# A nanobody against a Bacteroidota mRNA interferase

The target was an mRNA interferase from Bacteroidota, possibly a single domain of it.

Target sequence: MVKQYDVYWVDLNPTIGAEMQKIRPCVIVSPKELNIHLDTVIIIPITSAIHGYPYRVGCQLMDRDGEIATDQIRTIDKRRLKSRIATLTTDEIAKLQDILHQMFCE

Starting nanobody, numbered sequentially along the chain: QVQLVESGGGLVQAGDSLRLACAASGITSSDYDYGWFRQAPGKEREYIARIFVGVGLTYYADSVKGRYTISRDNAKNTAYLQMNSLKPEDTANYYCAAYKPDTFENSPSSAAYWGQGTQVTVSS

The predicted pose of the binder on its target:
Amino acid sequence: MVKQYDVYWVDLNPTIGAEMQKIRPCVIVSPKELNIHLDTVIIIPITSAIHGYPYRVGCQLMDRDGEIATDQIRTIDKRRLKSRIATLTTDEIAKLQDILHQMFCE
Amino acid sequence: QVQLVESGGGLVQAGDSLRLACAASGITSSDYDYGWFRQAPGKEREYIARIFVGVGLTYYADSVKGRYTISRDNAKNTAYLQMNSLKPEDTANYYCAAYKPDTFENSPSSAAYWGQGTQVTVSS
Repeated sequence: MVKQYDVYWVDLNPTIGAEMQKIRPCVIVSPKELNIHLDTVIIIPITSAIHGYPYRVGCQLMDRDGEIATDQIRTIDKRRLKSRIATLTTDEIAKLQDILHQMFCE
Repeated sequence: QVQLVESGGGLVQAGDSLRLACAASGITSSDYDYGWFRQAPGKEREYIARIFVGVGLTYYADSVKGRYTISRDNAKNTAYLQMNSLKPEDTANYYCAAYKPDTFENSPSSAAYWGQGTQVTVSS
């Protein structure tokens, strides 16, 4: 079962334009209730290209610096999900939740 | 000059095993991840495996998971790909790649260096 705030390898190809591509880590942000019932999940890609853009959230993944690219949030078919890598830490989850609230609710 | 040289390819029958090697020169292996790609005739390169320096985490494509094992020997500056239970669909030119350790994206464009390839042909 796909869990909220787990990080998966995701094949984001093919893409259009400025959409993030490649096989890359993505964090699941859709809640359990949707993940159980739908063939899709909502994800946010993680990039190793740290830019510090507004609303992006820093994280650690595989002992490397990563940036959760909240501006690239999207729905994907579960068939794009590959293997699980990790789960975000409690602190990373709190930061992400705060930023998503700022983006969409403020 | 950085060079990655693959070896160990050849013609085998379905069900056989092969071990590929990727000898690196001009880099320090402990500073890089290694990956393997393959390209069948008329197809794009397929990313198949990566071994991440440090914790030794590995990634495998679904097409090879459970059959292929990537490993490395930093003292010899060499990465390996053990290929078991080979199928005709595994026939391809196999390429080694090296990635800088501050990356984790798995694509041809993310690789810093490439080998020239070694052919693996699996007959039925």

All structures and outcomes described here were predicted by computation, not measured by experiment.

## 1. p.Glu105Asp

With p.Glu105Asp in CDR3, predicted binding was greatly reduced. Glutamate had formed a salt bridge with target Arg24, hydrogen-bonded to target Thr47 and Ser48, and lain against target Lys22. The variant could not be placed reliably on the target. Aspartate keeps the charge but is one methylene shorter, so the network probably depended on reach.

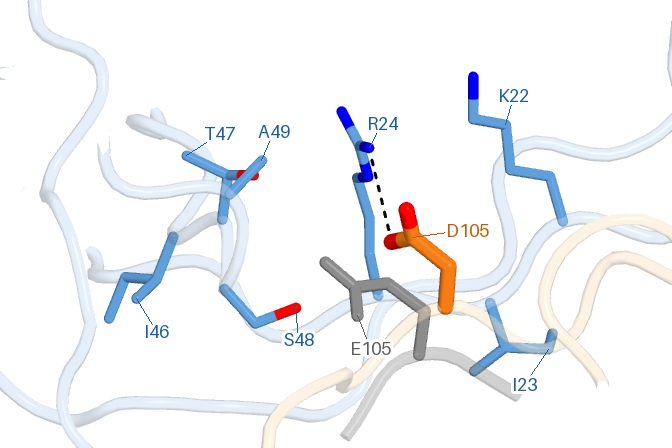
The p.Glu105Asp site, with the old side chain in gray, the new one in orange and target residues, including Lys22, Arg24, Thr47 and Ser48, in blue. These views use one predicted model apiece and draw its polar contacts as dashes; the text goes by what most predictions agree on, which may be fewer bonds.

## 2. p.Ser107Gly

Predicted binding was reduced by p.Ser107Gly, also in CDR3. Serine had rested against target Lys22, whereas glycine made no lasting contact. Losing that small surface may have mattered, as may the flexibility glycine adds to a loop.

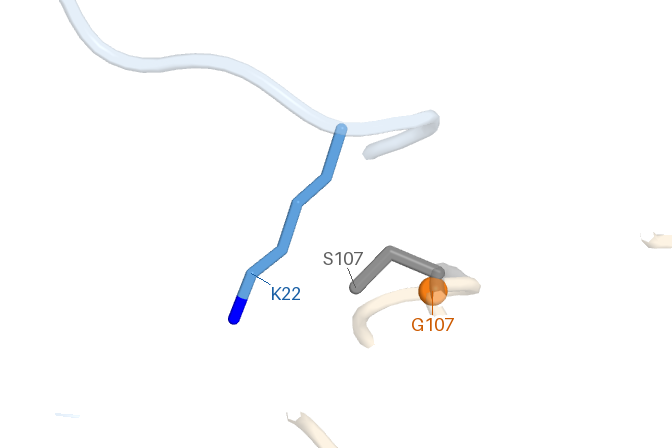
The p.Ser107Gly change beside target Lys22.

## 3. p.Arg50Val

The CDR2 change p.Arg50Val sharply reduced predicted binding. Binder Arg50 had sat near target Arg64, an apparently unfavorable pairing of positive charges, yet with valine no dependable complex emerged. The contacts did not explain this. The arginine may have supported the nanobody's own loops in a way valine could not.

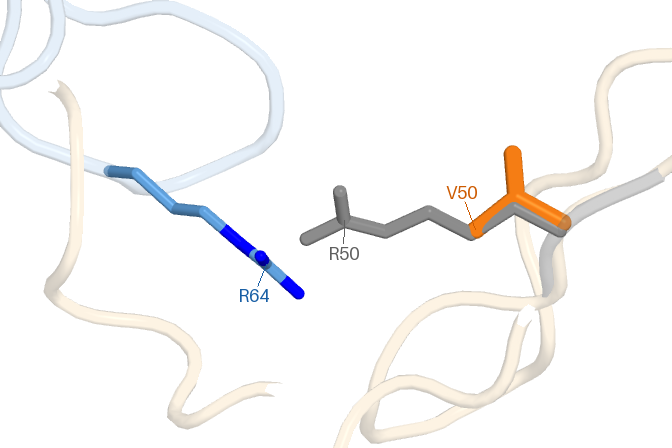
The p.Arg50Val variant laid onto the earlier design's pose, with target Arg64.

## 4. p.Phe52Glu

For p.Phe52Glu, in CDR2, predicted binding was severely reduced. The phenylalanine ring had lain against target Trp9 and Met62, and glutamate left the binding mode uncertain. A carboxylate is costly to strip of water, and these nonpolar neighbors presumably offered little in return.

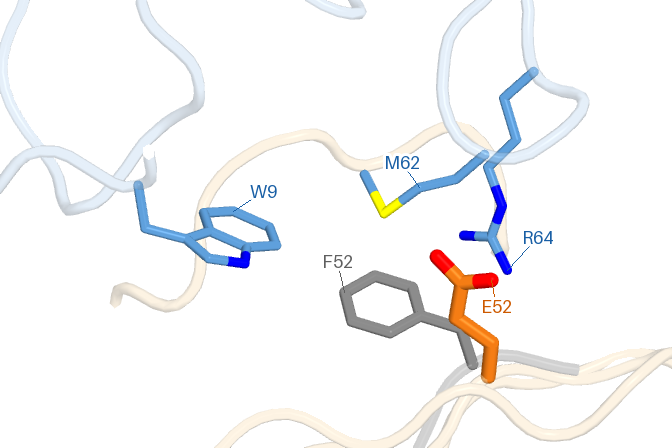
The p.Phe52Glu variant superimposed on the earlier design's pose, with target Trp9, Met62 and Arg64.

## 5. p.Lys100Gln

Introducing p.Lys100Gln into CDR3 reduced predicted binding. Lysine and glutamine both only grazed target Arg64, so direct contacts offered no explanation. The starting sequence remained the working design.

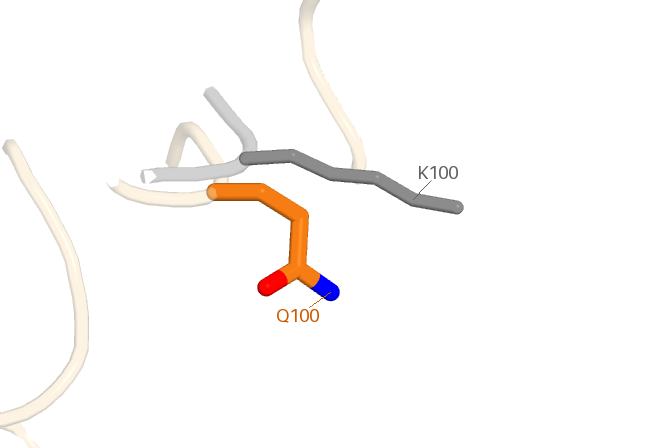
The p.Lys100Gln site, with no target residue close enough to be drawn.

## 6. p.Val55Thr

With p.Val55Thr in CDR2, predicted binding was improved. Valine had merely brushed target Asp63, while threonine settled against target Met62. The two side chains are similar in shape, but threonine replaces a methyl with a hydroxyl, which may have suited a spot between a nonpolar residue and an acidic one. The change entered the working design.

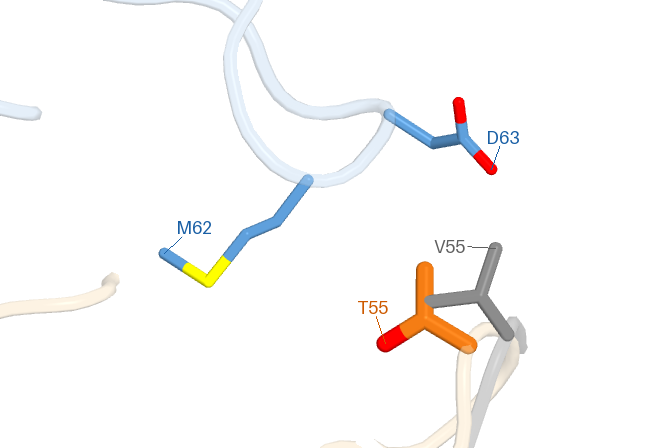
The p.Val55Thr change with target Met62 and Asp63.

## 7. p.Pro101Arg

Predicted binding was improved by p.Pro101Arg in CDR3. Arginine kept the backbone hydrogen bond that proline had made to target Arg64 and added no contact of its own. Further along the loop, however, binder Ser110 gained a hydrogen bond to target Lys22. Releasing proline's backbone constraint may have let CDR3 sit more favorably. This change was carried forward alongside Thr55.

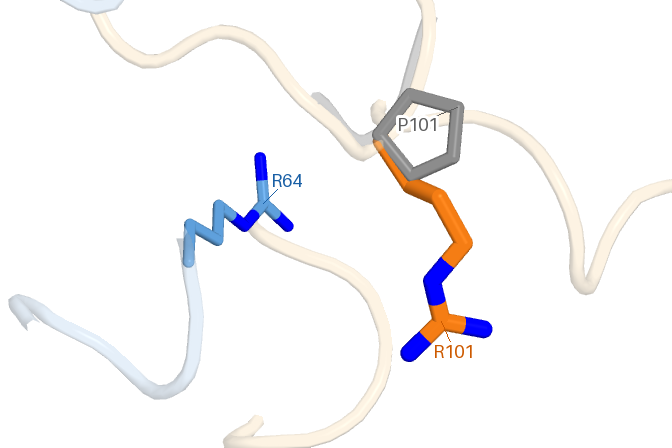
The p.Pro101Arg change next to target Arg64.

## 8. p.Phe104Leu

The CDR3 change p.Phe104Leu reduced predicted binding. Phenylalanine had occupied a pocket lined by target Pro25, Ile46, Thr47, Ser48, Met62, Arg64 and Gly66. Leucine kept contact with Pro25, Ser48 and Arg64 and made a backbone hydrogen bond to Ser48, but lost the rest.

Binder Glu105 also stopped pressing against target Ser48, and binder Ser110 lost its bond to target Lys22. Although hydrophobic, leucine seemed too small to replace the ring.

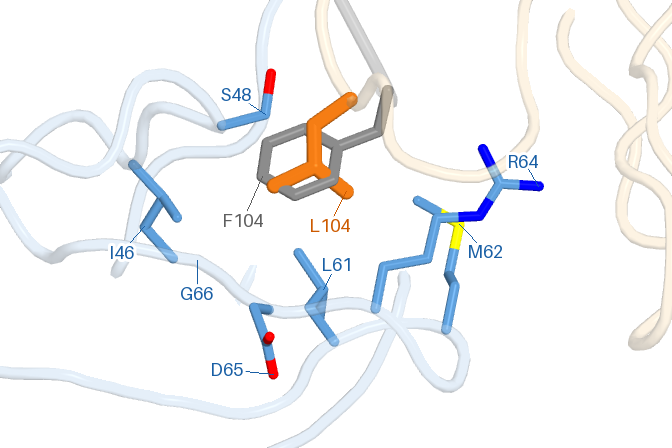
The p.Phe104Leu change among target residues including Ile46, Ser48, Met62, Arg64 and Gly66.

## 9. p.Phe104Ser

Under p.Phe104Ser, predicted binding was drastically reduced. The ring's extensive contacts gave way to a complex that could not be modelled with confidence. Small, polar serine would leave the pocket largely empty, suggesting that the phenylalanine served as an anchor.

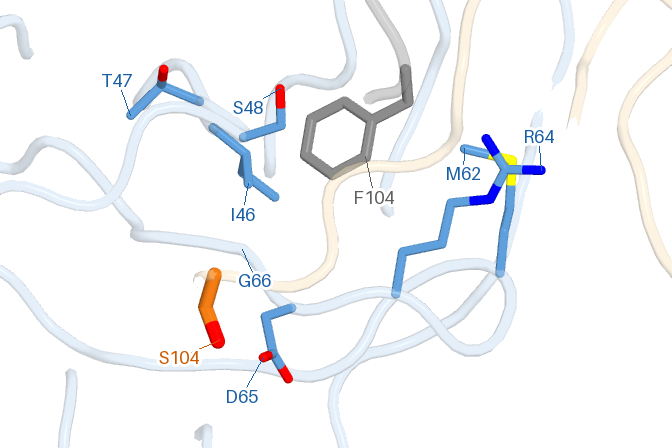
The p.Phe104Ser variant laid onto the earlier design's pose, with target residues including Ile46, Thr47, Ser48, Met62 and Arg64.

## 10. p.Asn106Ile

Placing p.Asn106Ile in CDR3 improved predicted binding. Asparagine had touched target Ile23 and shared a backbone-to-backbone hydrogen bond with it. Isoleucine preserved both interactions and also reached target Trp9, while binder Tyr59 gained contact with target Lys82.

A branched hydrocarbon was plausibly a better partner than an amide for this nonpolar patch. Ile106 joined Thr55 and Arg101 in the working design.

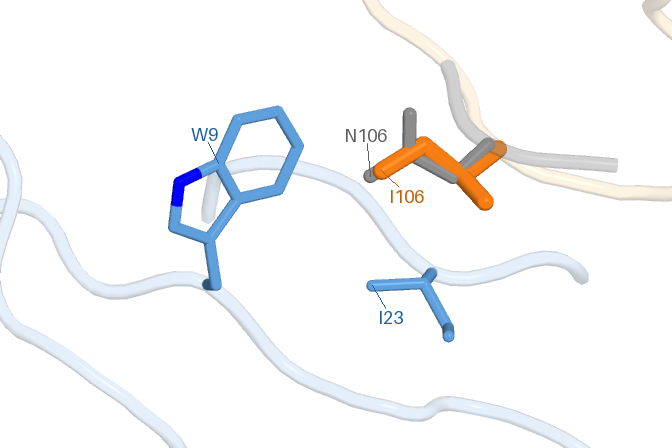
The p.Asn106Ile change with target Trp9 and Ile23.

## 11. p.Phe104Thr

Predicted binding was greatly reduced with p.Phe104Thr. Of the pocket that phenylalanine had filled, threonine touched only target Pro25 and Met62, and binder Glu105 again lost its close fit against target Ser48. As with leucine and serine, lost bulk was the likely cause, probably compounded here by polarity.

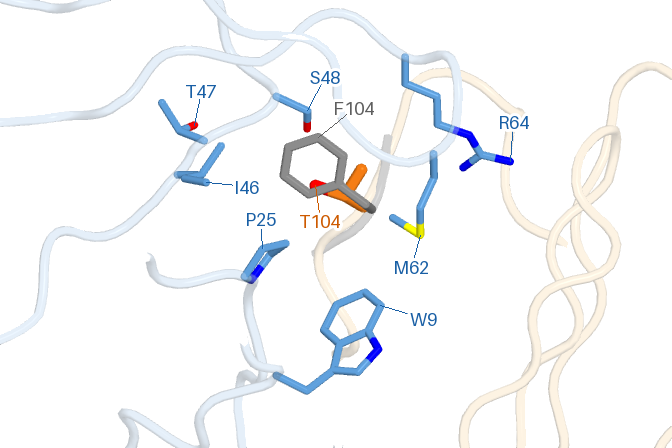
The p.Phe104Thr change among target residues including Pro25, Ile46, Ser48, Met62 and Arg64.

## 12. p.Ile106Phe

The change p.Ile106Phe left predicted binding much reduced. Phenylalanine retained the backbone bond and contact with target Ile23, but lost isoleucine's contact with target Trp9. Binder Glu105 no longer fitted closely against target Lys22 or Ser48.

New contacts appeared between binder Tyr47 and target Gln21, and between binder Pro108 and target Met20, but did not compensate. The ring was probably too bulky and shifted the loop.

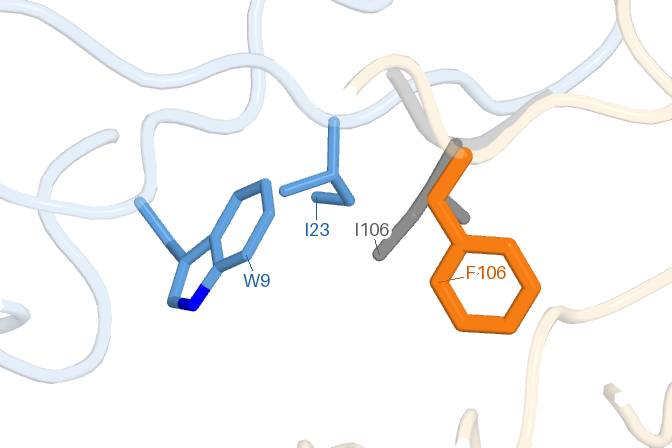
The p.Ile106Phe change beside target Trp9 and Ile23.

## 13. p.Ile106Val

With p.Ile106Val, predicted binding was reduced. The backbone bond to target Ile23 survived, but the side-chain contacts with target Trp9 and Ile23 did not. Valine, one carbon smaller than isoleucine, apparently fell short. Taken with the phenylalanine variant, this suggested that the patch selected for size and shape as well as hydrophobicity.

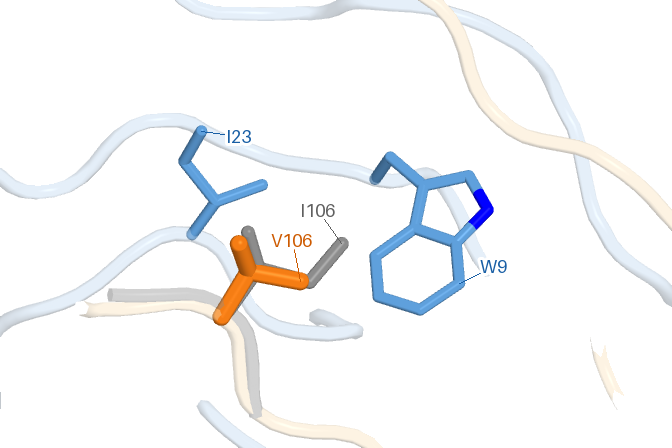
The p.Ile106Val change with target Trp9 and Ile23.

## 14. p.Tyr59Phe

Predicted binding was essentially unchanged by p.Tyr59Phe in CDR2. Both rings lay against target Trp9, Ile23 and Lys82, implying that the hydroxyl contributed little. The working design kept tyrosine.

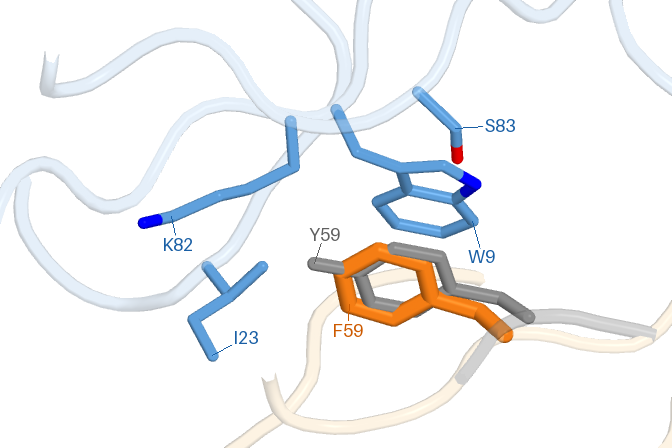
The p.Tyr59Phe change with target Trp9, Ile23, Lys82 and Ser83.

## 15. p.Asp33Asn

In CDR1, p.Asp33Asn sharply reduced predicted binding. Aspartate had formed a salt bridge with target Arg64, and with asparagine no reliable docking arrangement was found. Because the two residues are nearly the same size, the negative charge was probably what mattered.

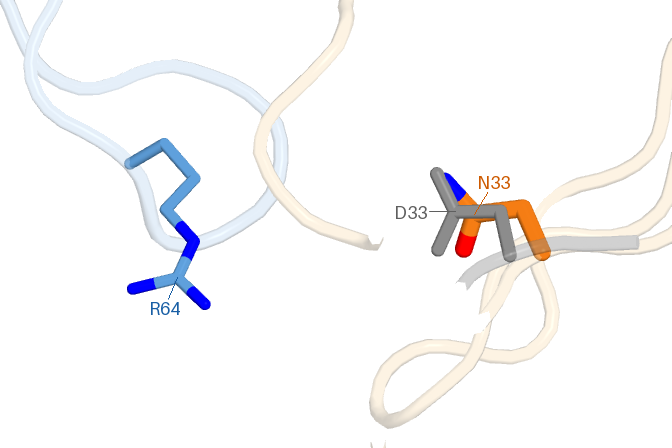
The p.Asp33Asn change near target Arg64.

## 16. p.Phe104Leu

When p.Phe104Leu was tried on the working design that now carried Ile106, predicted binding was again reduced. Leucine once more touched target Pro25, Ser48 and Arg64 and made a backbone bond to Ser48, but gave up the ring's contacts with target Ile46, Thr47, Met62 and Gly66. Binder Glu105 loosened against target Ser48 as before. The better fit at position 106 evidently did not make up for an underfilled pocket.

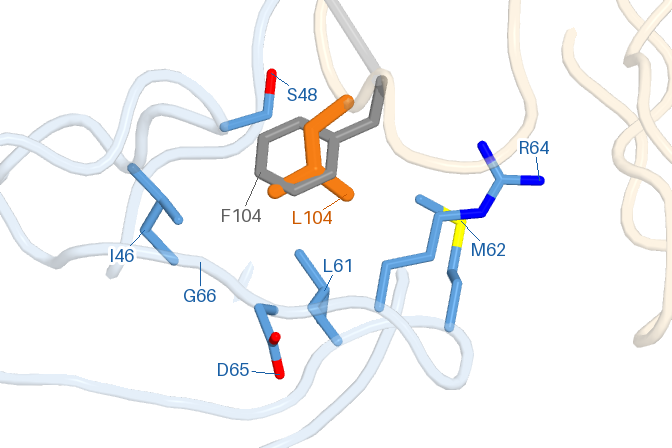
The p.Phe104Leu change in the Ile106 background, with target residues including Ile46, Ser48, Met62 and Arg64.

## The resulting design

The best design overall carried p.Val55Thr/p.Pro101Arg/p.Asn106Ile. Its predicted binding was greatly improved over the start, and its interface was modelled with confidence.

Final sequence: QVQLVESGGGLVQAGDSLRLACAASGITSSDYDYGWFRQAPGKEREYIARIFVGTGLTYYADSVKGRYTISRDNAKNTAYLQMNSLKPEDTANYYCAAYKRDTFEISPSSAAYWGQGTQVTVSS

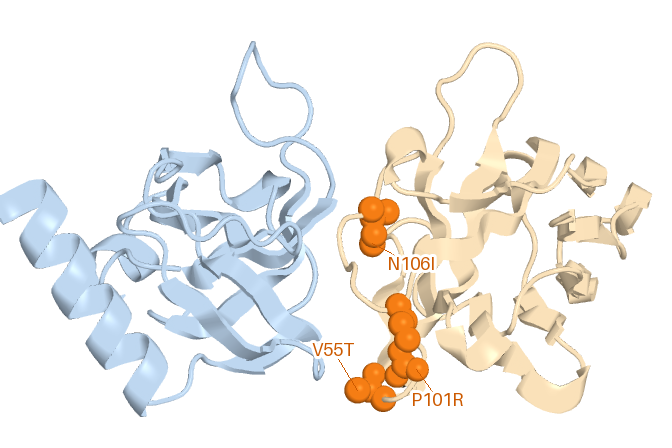
The whole final complex, with the target in pale blue, the binder in pale orange and the side chains that differ from the start as orange spheres.

## What this target wanted from a binder

The predictions favored an interface centered on binder positions 104 to 106 in CDR3. Position 104 needed a large aromatic ring for the pocket around target Pro25, Ile46 and Met62. Position 105 needed glutamate's reach toward target Arg24, Thr47 and Ser48. At 106, isoleucine best matched target Trp9 and Ile23.

Around this core, they favored a negative charge at binder position 33, facing target Arg64. The nonpolar surface around target Trp9 suited aromatic rings at binder positions 52 and 59, with tyrosine or phenylalanine serving equally at 59. Threonine was preferred to valine at 55, and arginine to proline at 101.

The changes to avoid were shrinking Phe104, shortening Glu105, neutralizing Asp33, putting an acid at 52, reducing Ser107 to glycine, and making position 106 larger or smaller than isoleucine. The predictions also favored keeping binder Arg50 and Lys100, even though their contacts with the target made them look dispensable.